User: A binder for the SRPBCC domain-containing protein from Sphingomonadaceae meets an awkward surface. Much of it is greasy and aromatic, yet threonines, a serine and charged side chains run through it, so a binder has to bury oily groups without stranding polar ones. These are the two chains.

Target: MKPVLFAALTLLILNSGFASATPADAELVDGVAPDGSRYYQDSLVIHAPAHRLWSAFTDTTVYRSWTVPVAAVDFRLGGMIEASYDPAGHLGDPQNIKNAVIAYVPDRLLVFRNVQAPARLPGGEVYGQTIKTIEFRALDAPTTEVTLSGVGFAKGAASDRLYAFFSTGDKGVLTALRSAFETKQP

Starting binder, a 69-residue minibinder: SEEILEEQLKFLLPEPTRKKAMKVLRKAKKKGWTEEEIEKELRKHVPGLPNFLIYITIALYVAIYVDGN

Predicted starting complex, target first:
Amino acid sequence: MKPVLFAALTLLILNSGFASATPADAELVDGVAPDGSRYYQDSLVIHAPAHRLWSAFTDTTVYRSWTVPVAAVDFRLGGMIEASYDPAGHLGDPQNIKNAVIAYVPDRLLVFRNVQAPARLPGGEVYGQTIKTIEFRALDAPTTEVTLSGVGFAKGAASDRLYAFFSTGDKGVLTALRSAFETKQP
Amino acid sequence: SEEILEEQLKFLLPEPTRKKAMKVLRKAKKKGWTEEEIEKELRKHVPGLPNFLIYITIALYVAIYVDGN
Repeated sequence: MKPVLFAALTLLILNSGFASATPADAELVDGVAPDGSRYYQDSLVIHAPAHRLWSAFTDTTVYRSWTVPVAAVDFRLGGMIEASYDPAGHLGDPQNIKNAVIAYVPDRLLVFRNVQAPARLPGGEVYGQTIKTIEFRALDAPTTEVTLSGVGFAKGAASDRLYAFFSTGDKGVLTALRSAFETKQP
Repeated sequence: SEEILEEQLKFLLPEPTRKKAMKVLRKAKKKGWTEEEIEKELRKHVPGLPNFLIYITIALYVAIYVDGN
């Protein structure tokens, strides 16, 4: 929030640049942990209930409806989330992305770690050294803040490429999620 | 840079889809298109591209090609 001129003045106590104050796009926050590894968090407020957005990552049919057609979610501890970005691909292909579910709190938190990455992923060889999280924070019944985080990016060229790809690309993931599930207001 | 953006897109977009997308994105930078305009032009010129991939592509474009990160 920027202070703007108001005022006994006019408009500006809490309303800086209102013509430029659009609905929030995904917000990136990043840093360096005490062990020297990098982390990031991308967040977006979406006008949709937390349970609906949760199902978009945990139910195969819902996951496919907004991501890619070649995908499956085996939602359980140790289950795999698998996807191919190749429209001619198949589940089980050795170049698919496979992420293992390592922890969850229903409707609030999903934690996963990569166990298979395609050769084309920038820095994919170190993806399994990182942890990815999805947080769903209900702001009220119809509104959820979704945060995608990545942690454990060590120093190194491969890790730097992977970090750059995910910290930026996860903004696109949040945008796609909002586009698919946000409820319209009259 | 354009080269960095195209390298990042190698993971998301196989050929010939990537070349078609890059043509749209070069024009977008030259003309100063908004994200909404880029989305519309990608749908028009790169048919069949899932929304998921369109929005990741636009996010990479903004961060790499426009903002120079």

How does the starting binder sit on it?

Expert: Mostly through two helices. On helix 1, the binder's F11 and L12 reach target Y85 and F165. On helix 4, the binder's F52 meets target W66, T67, Y85 and V173, while its Y55 packs near target G172 and hydrogen-bonds to target S179. On helix 3, the binder's E35 lies close to target D25, a like charge. Both the structures and the outcomes discussed here are computed estimates; nothing has been measured.

User: Take helix 4 first. What does F52→Y do?

Expert: Predicted affinity falls sharply, so the template stays as it is. Phenylalanine fills a pocket formed by target W66, T67, Y85 and V173; with tyrosine, the model no longer settles on a reliable placement. The likely problem is the added hydroxyl, a polar group in a largely greasy spot.

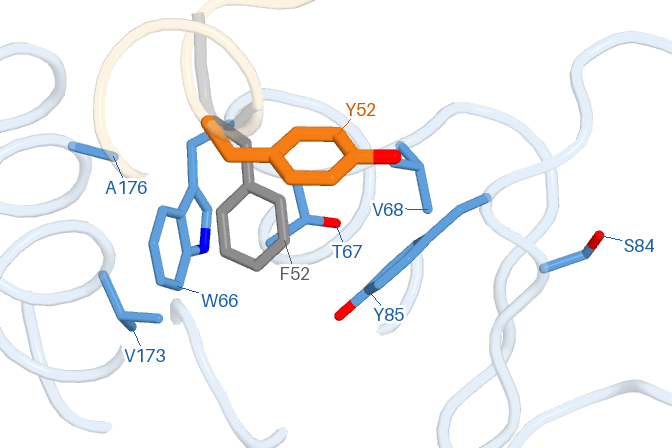
Binder F52→Y, old side chain gray and new one orange, laid onto the earlier pose beside target W66, T67, Y85 and V173 in blue. Throughout, dashed lines are the polar contacts of just the one model drawn; the description keeps to bonds found in a majority of the models.

User: Next, a pair: L12→M on helix 1 with Y55→T on helix 4.

Expert: This pair is predicted to bind far more weakly, and the template is kept. L12 had packed on target Y85 and F165, and Y55 on target G172, T175, A176 and S179, with a hydrogen bond to S179. Neither new contact set can be read with confidence. Threonine is much smaller than tyrosine and probably leaves space unfilled, but the two substitutions aren't separated.

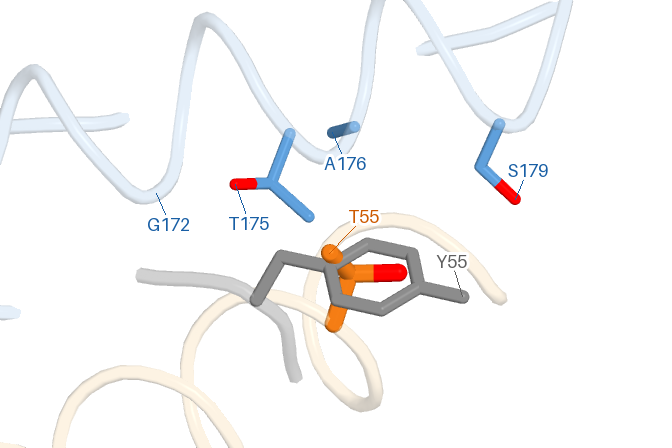
Binder Y55→T beside target G172, T175, A176 and S179.

User: And F11→I on helix 1 together with F52→Y?

Expert: The modelled interaction gets much weaker, so the template is unchanged. F11 had packed among target Y85, I97, P118, R120, L121 and F165, and the variant gives no dependable view of what replaces that. F52→Y alone already brings a large predicted loss, so this step says little about isoleucine at 11.

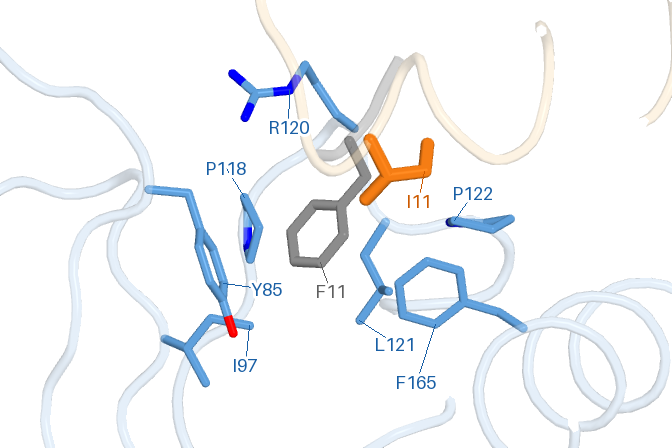
Binder F11→I beside target Y85, I97, P118, R120, L121 and F165.

User: What if helix 4 takes F52→T and its neighbor L53→W?

Expert: A large predicted loss again; the template holds. F52 gives up its ring for a small, partly polar side chain, which probably fills the pocket around target W66 and Y85 poorly. L53 had only touched target Y85. The model is too uncertain to show whether tryptophan helps or hurts there.

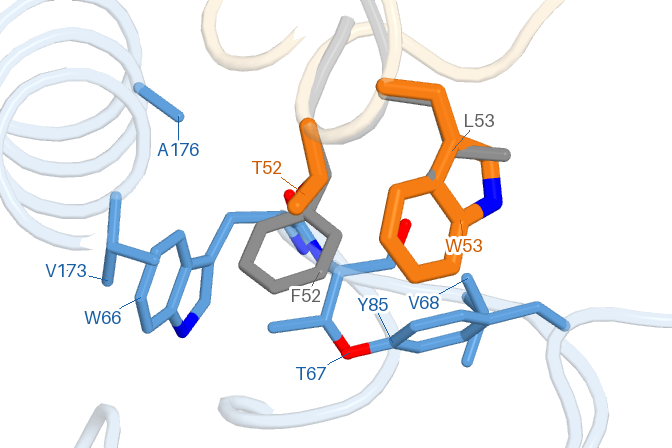
Binder F52→T and L53→W laid onto the earlier pose beside target W66, T67, Y85 and V173.

User: Now helix 1 again: Q8→F plus K10→R.

Expert: Predicted affinity rises by a wide margin, and this pair becomes the new template. Q8 had touched only target F165; F8 packs on target P122, A164 and F165, a better match of greasy with greasy, it seems. R10 keeps the backbone hydrogen bond to target R120 that K10 made. Nearby, the binder's E7 gains a salt bridge with target R161, and its E35 is no longer listed close to target D25. The gain belongs to the pair, since neither substitution is tested alone.

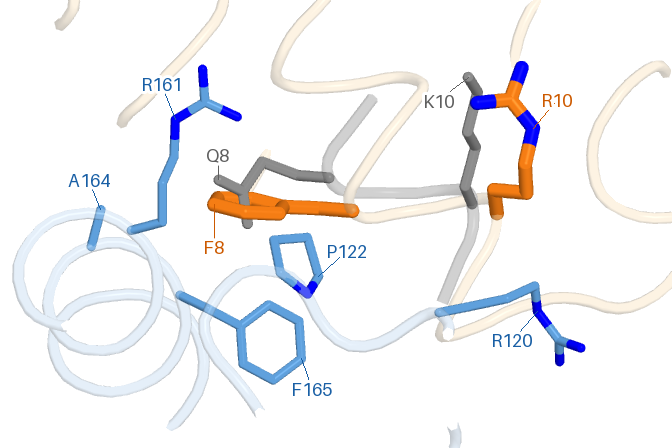
Binder Q8→F and K10→R beside target R120, P122, R161, A164 and F165.

User: On that template, what about I56→L in helix 4?

Expert: It is predicted to bind more weakly, so it isn't carried forward. Both side chains pack on target G172 and V173, and the contacts don't explain the loss. The two are equally greasy and equal in size, which leaves their different branching as a possible cause.

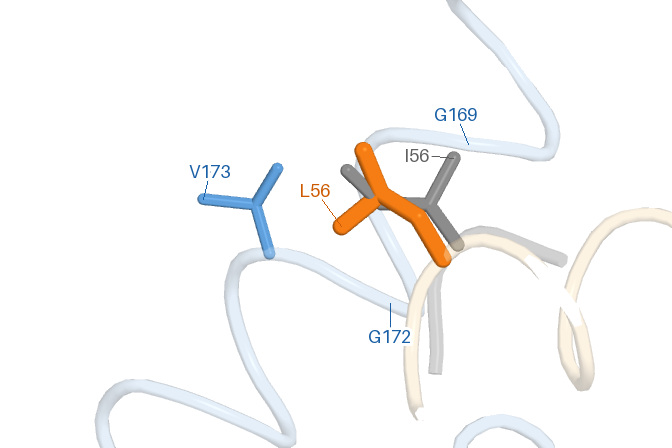
Binder I56→L beside target G169, G172 and V173.

User: Further along helix 4, L60→F?

Expert: The modelled interaction gets stronger, and F60 joins the template. Leucine had packed on target F165 alone; phenylalanine also reaches target T168 and G169. Its larger greasy surface probably accounts for the gain, even though the binder's L53 loses its touch on target Y85.

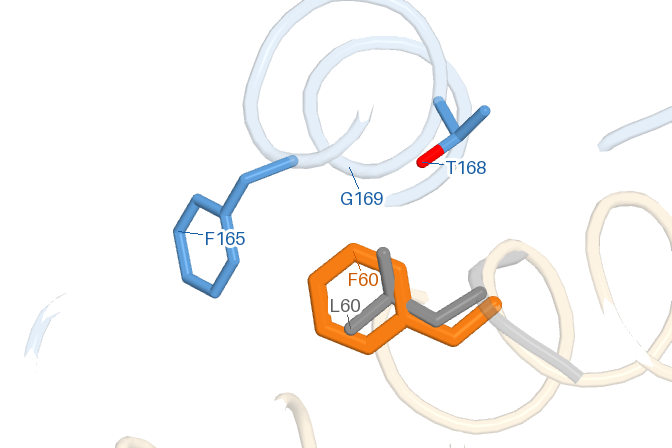
Binder L60→F beside target F165, T168 and G169.

User: Then E35→D on helix 3 with F52→H on helix 4?

Expert: Predicted affinity drops steeply, and the template stays. D35 keeps its hydrogen bond to target T22 but loses the one E35 made to the backbone of target A24, perhaps because its side chain is shorter. H52 still packs on target W66, T67, Y85 and V173, though no longer on A176. The pair alone doesn't say which substitution costs more.

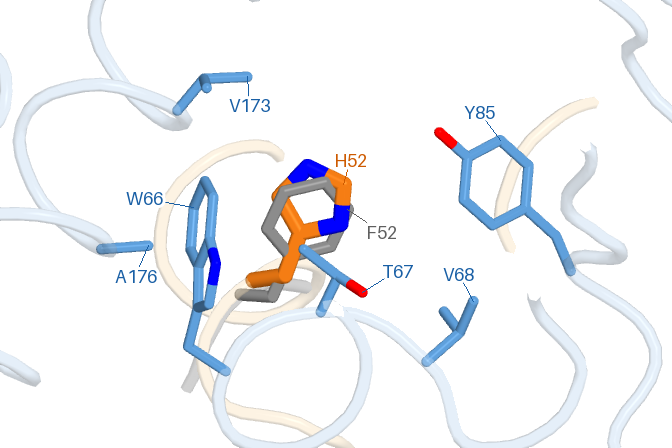
Binder F52→H, from the pair with E35→D, beside target W66, T67, Y85, V173 and A176.

User: So what does F52→H do by itself?

Expert: By itself it also brings a large predicted loss, so F52 remains. That makes histidine enough to account for a fall of this kind without any change at 35. Oddly, H52 touches the same target residues as F52: W66, T67, Y85, V173 and A176. The contact list can't explain the result; histidine's greater polarity in a greasy pocket may.

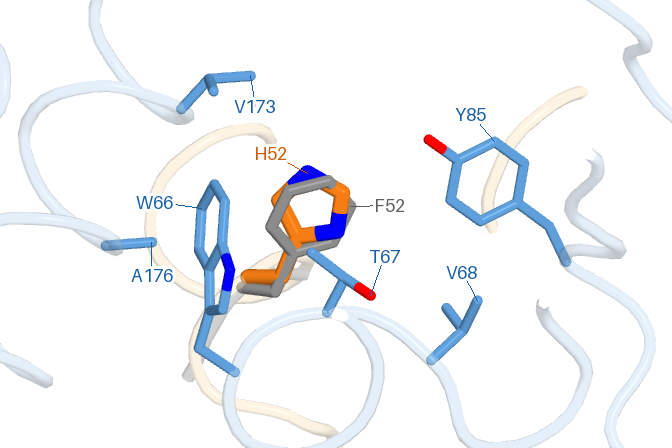
Binder F52→H as a single substitution beside target W66, T67, Y85, V173 and A176.

User: What about removing a charge on helix 1, with E7→A?

Expert: Predicted affinity hardly moves, and the template keeps E7. Glutamate packs on target P122 and forms a salt bridge with target R161, whereas alanine only grazes target R120 and P122. The salt bridge therefore seems to add little overall.

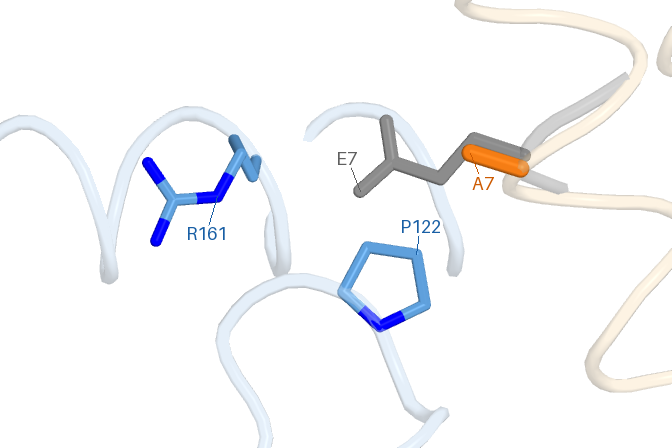
Binder E7→A beside target P122 and R161.

User: And two larger changes on helix 4, Y55→R and A59→W?

Expert: Together they are predicted to bind much more weakly; the template is unchanged. Y55 had packed on target A21, G172, T175, A176 and S179, but R55 keeps only A176. W59 leaves target P23, packs on K171, G172 and T175, and hydrogen-bonds to the backbone of target T168. Losing tyrosine's aromatic packing may outweigh those new contacts, though the pair isn't separated.

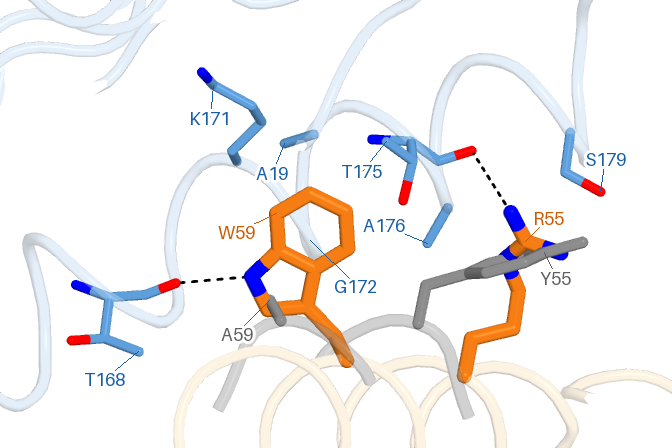
Binder Y55→R and A59→W beside target T168, K171, G172, T175, A176 and S179.

User: Back on helix 1, how does F11→D fare?

Expert: Very poorly: the predicted loss is large, and F11 stays in the template. Phenylalanine packs against target Y85, I97, P118, R120, L121 and F165. With aspartate, the model finds no trustworthy arrangement. A negative charge is probably a bad fit for so greasy a pocket, and here the substitution stands alone.

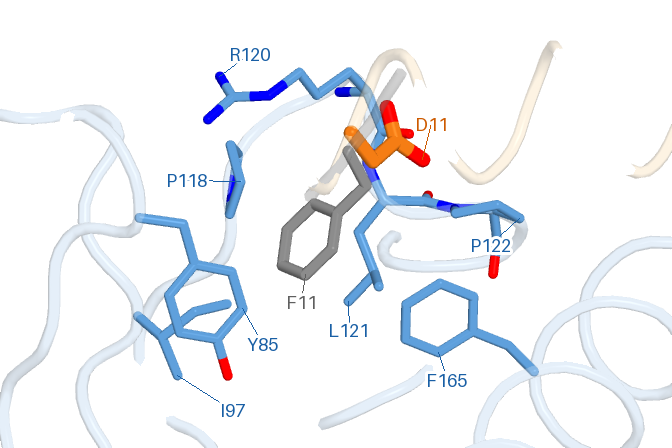
Binder F11→D laid onto the earlier pose beside target Y85, I97, P118, R120, L121 and F165.

User: Try F8→Q on helix 1 with F60→I on helix 4.

Expert: The modelled interaction weakens greatly, so both phenylalanines stay. Q8 keeps target F165 but loses P122, R161 and A164; I60 also keeps F165 but loses T168 and G169. Two aromatic rings go at once, which likely costs greasy contact, in shares that can't be assigned.

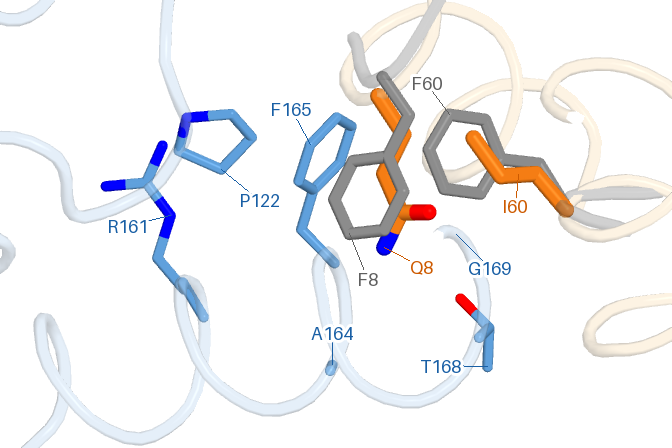
Binder F8→Q and F60→I beside target P122, R161, A164, F165, T168 and G169.

User: Would F8→Y behave differently?

Expert: It comes out level with the template, which keeps F8. Tyrosine still packs on target P122 and F165 while losing R161 and A164. Keeping an aromatic ring may be what matters here, with the extra hydroxyl tolerated.

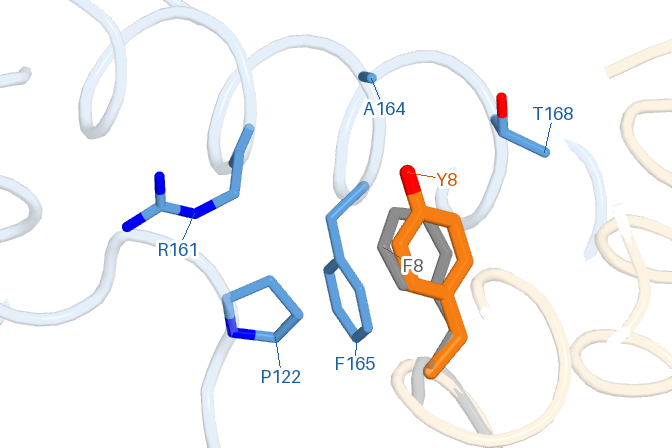
Binder F8→Y beside target P122, R161, A164 and F165.

User: What about F52→L with A59→Y, both on helix 4?

Expert: No real change in predicted affinity, so the template stands. L52 keeps target T67, V173 and A176 but loses the aromatic W66 and Y85. Y59 gives up target P23, gains hydrogen bonds to target D25 and T175, and packs on K171 and G172. Those gains may offset the loss at 52, but the pair can't prove it.

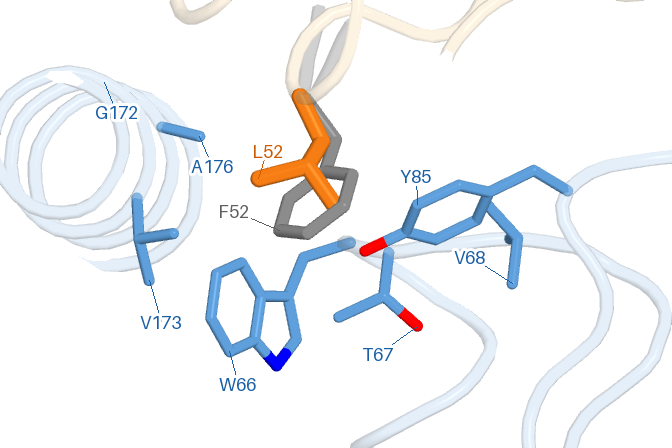
Binder F52→L, from the pair with A59→Y, beside target W66, T67, Y85, V173 and A176.

User: Next, E35→D on helix 3 and I64→F near the end of helix 4.

Expert: Predicted affinity rises, and the pair enters the template. D35 keeps its packing and hydrogen bond to target T22 but loses the bond to the backbone of target A24. I64 had no steady target contact; F64 packs on target A164 and T168. That new greasy contact is the likelier source of the gain, though the substitutions arrive together.

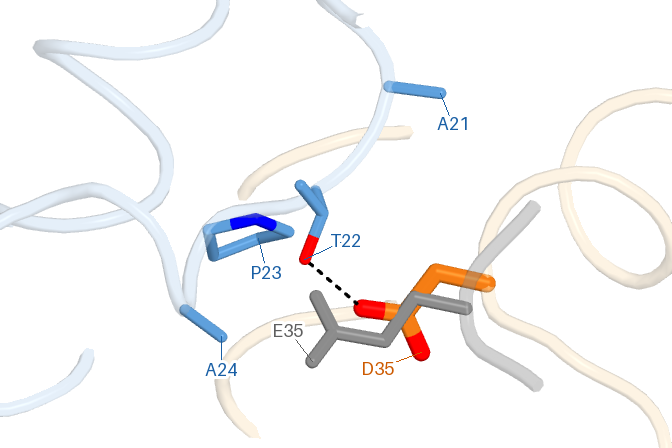
Binder E35→D, from the pair with I64→F, beside target T22 and A24.

User: On this template, D35→T with F52→L?

Expert: The pair is predicted to bind far more weakly, and the template is kept. D35 had bonded to target T22, and F52 had packed on target W66, T67, Y85, V173 and A176; what the new side chains do is too uncertain to read. Threonine lacks aspartate's charge and leucine lacks a ring, but the loss can't be divided between them.

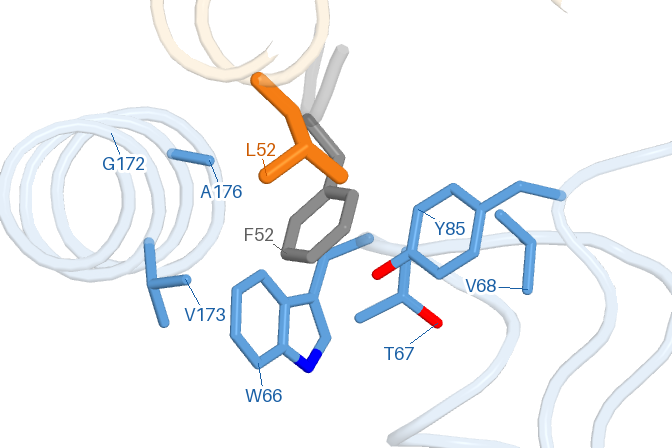
Binder F52→L, from the pair with D35→T, beside target W66, T67, Y85, V173 and A176.

User: And F52→P with F64→I, both on helix 4?

Expert: Another steep predicted fall leaves the template untouched. P52 keeps target W66, T67 and A176 but loses Y85 and V173, while I64 loses the contacts F64 made with target A164 and T168. Proline tends to disrupt helices, a plausible cause, although both substitutions may contribute.

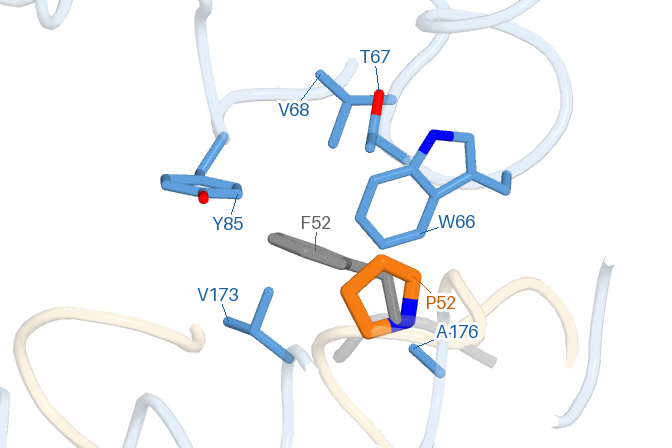
Binder F52→P, from the pair with F64→I, beside target W66, T67, Y85, V173 and A176.

User: Which binder does that leave as the best?

Expert: The template from the E35→D + I64→F step. It carries Q8→F, K10→R, L60→F, E35→D and I64→F, and its predicted affinity is far above the starting binder's, with a confidently modelled interface.

Best binder: SEEILEEFLRFLLPEPTRKKAMKVLRKAKKKGWTDEEIEKELRKHVPGLPNFLIYITIAFYVAFYVDGN

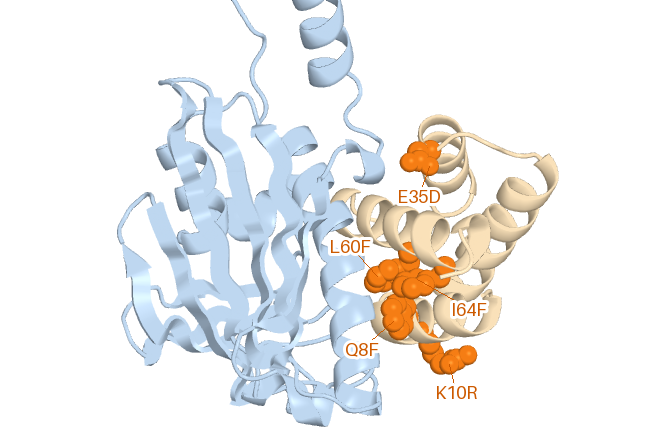
The whole final complex, target pale blue and binder pale orange, with side chains that differ from the start as orange spheres.

User: So what does this target want from a binder?

Expert: The predictions favor a greasy, largely aromatic face built from helices 1 and 4. At 52, phenylalanine suits the pocket around target W66 and Y85: tyrosine and histidine each cost a lot alone, while leucine held level in one pair and failed in another. F11 should stay greasy, since aspartate alone is very costly. An aromatic ring suits position 8, where phenylalanine and tyrosine come out level, and phenylalanine beats leucine at 60.

Isoleucine is preferred over leucine at 56. Y55 offers both packing and a polar edge near target S179, but its replacements were only tried in pairs, so its own weight is uncertain. The same caution applies to F64 and to D35, which bonds to target T22. E7 looks optional despite its salt bridge.

What to avoid, on these predictions, is polarity or charge in the pockets held by F52 and F11, and probably proline within helix 4. A contact list is also only a partial guide: H52 kept every contact F52 had and still fared far worse.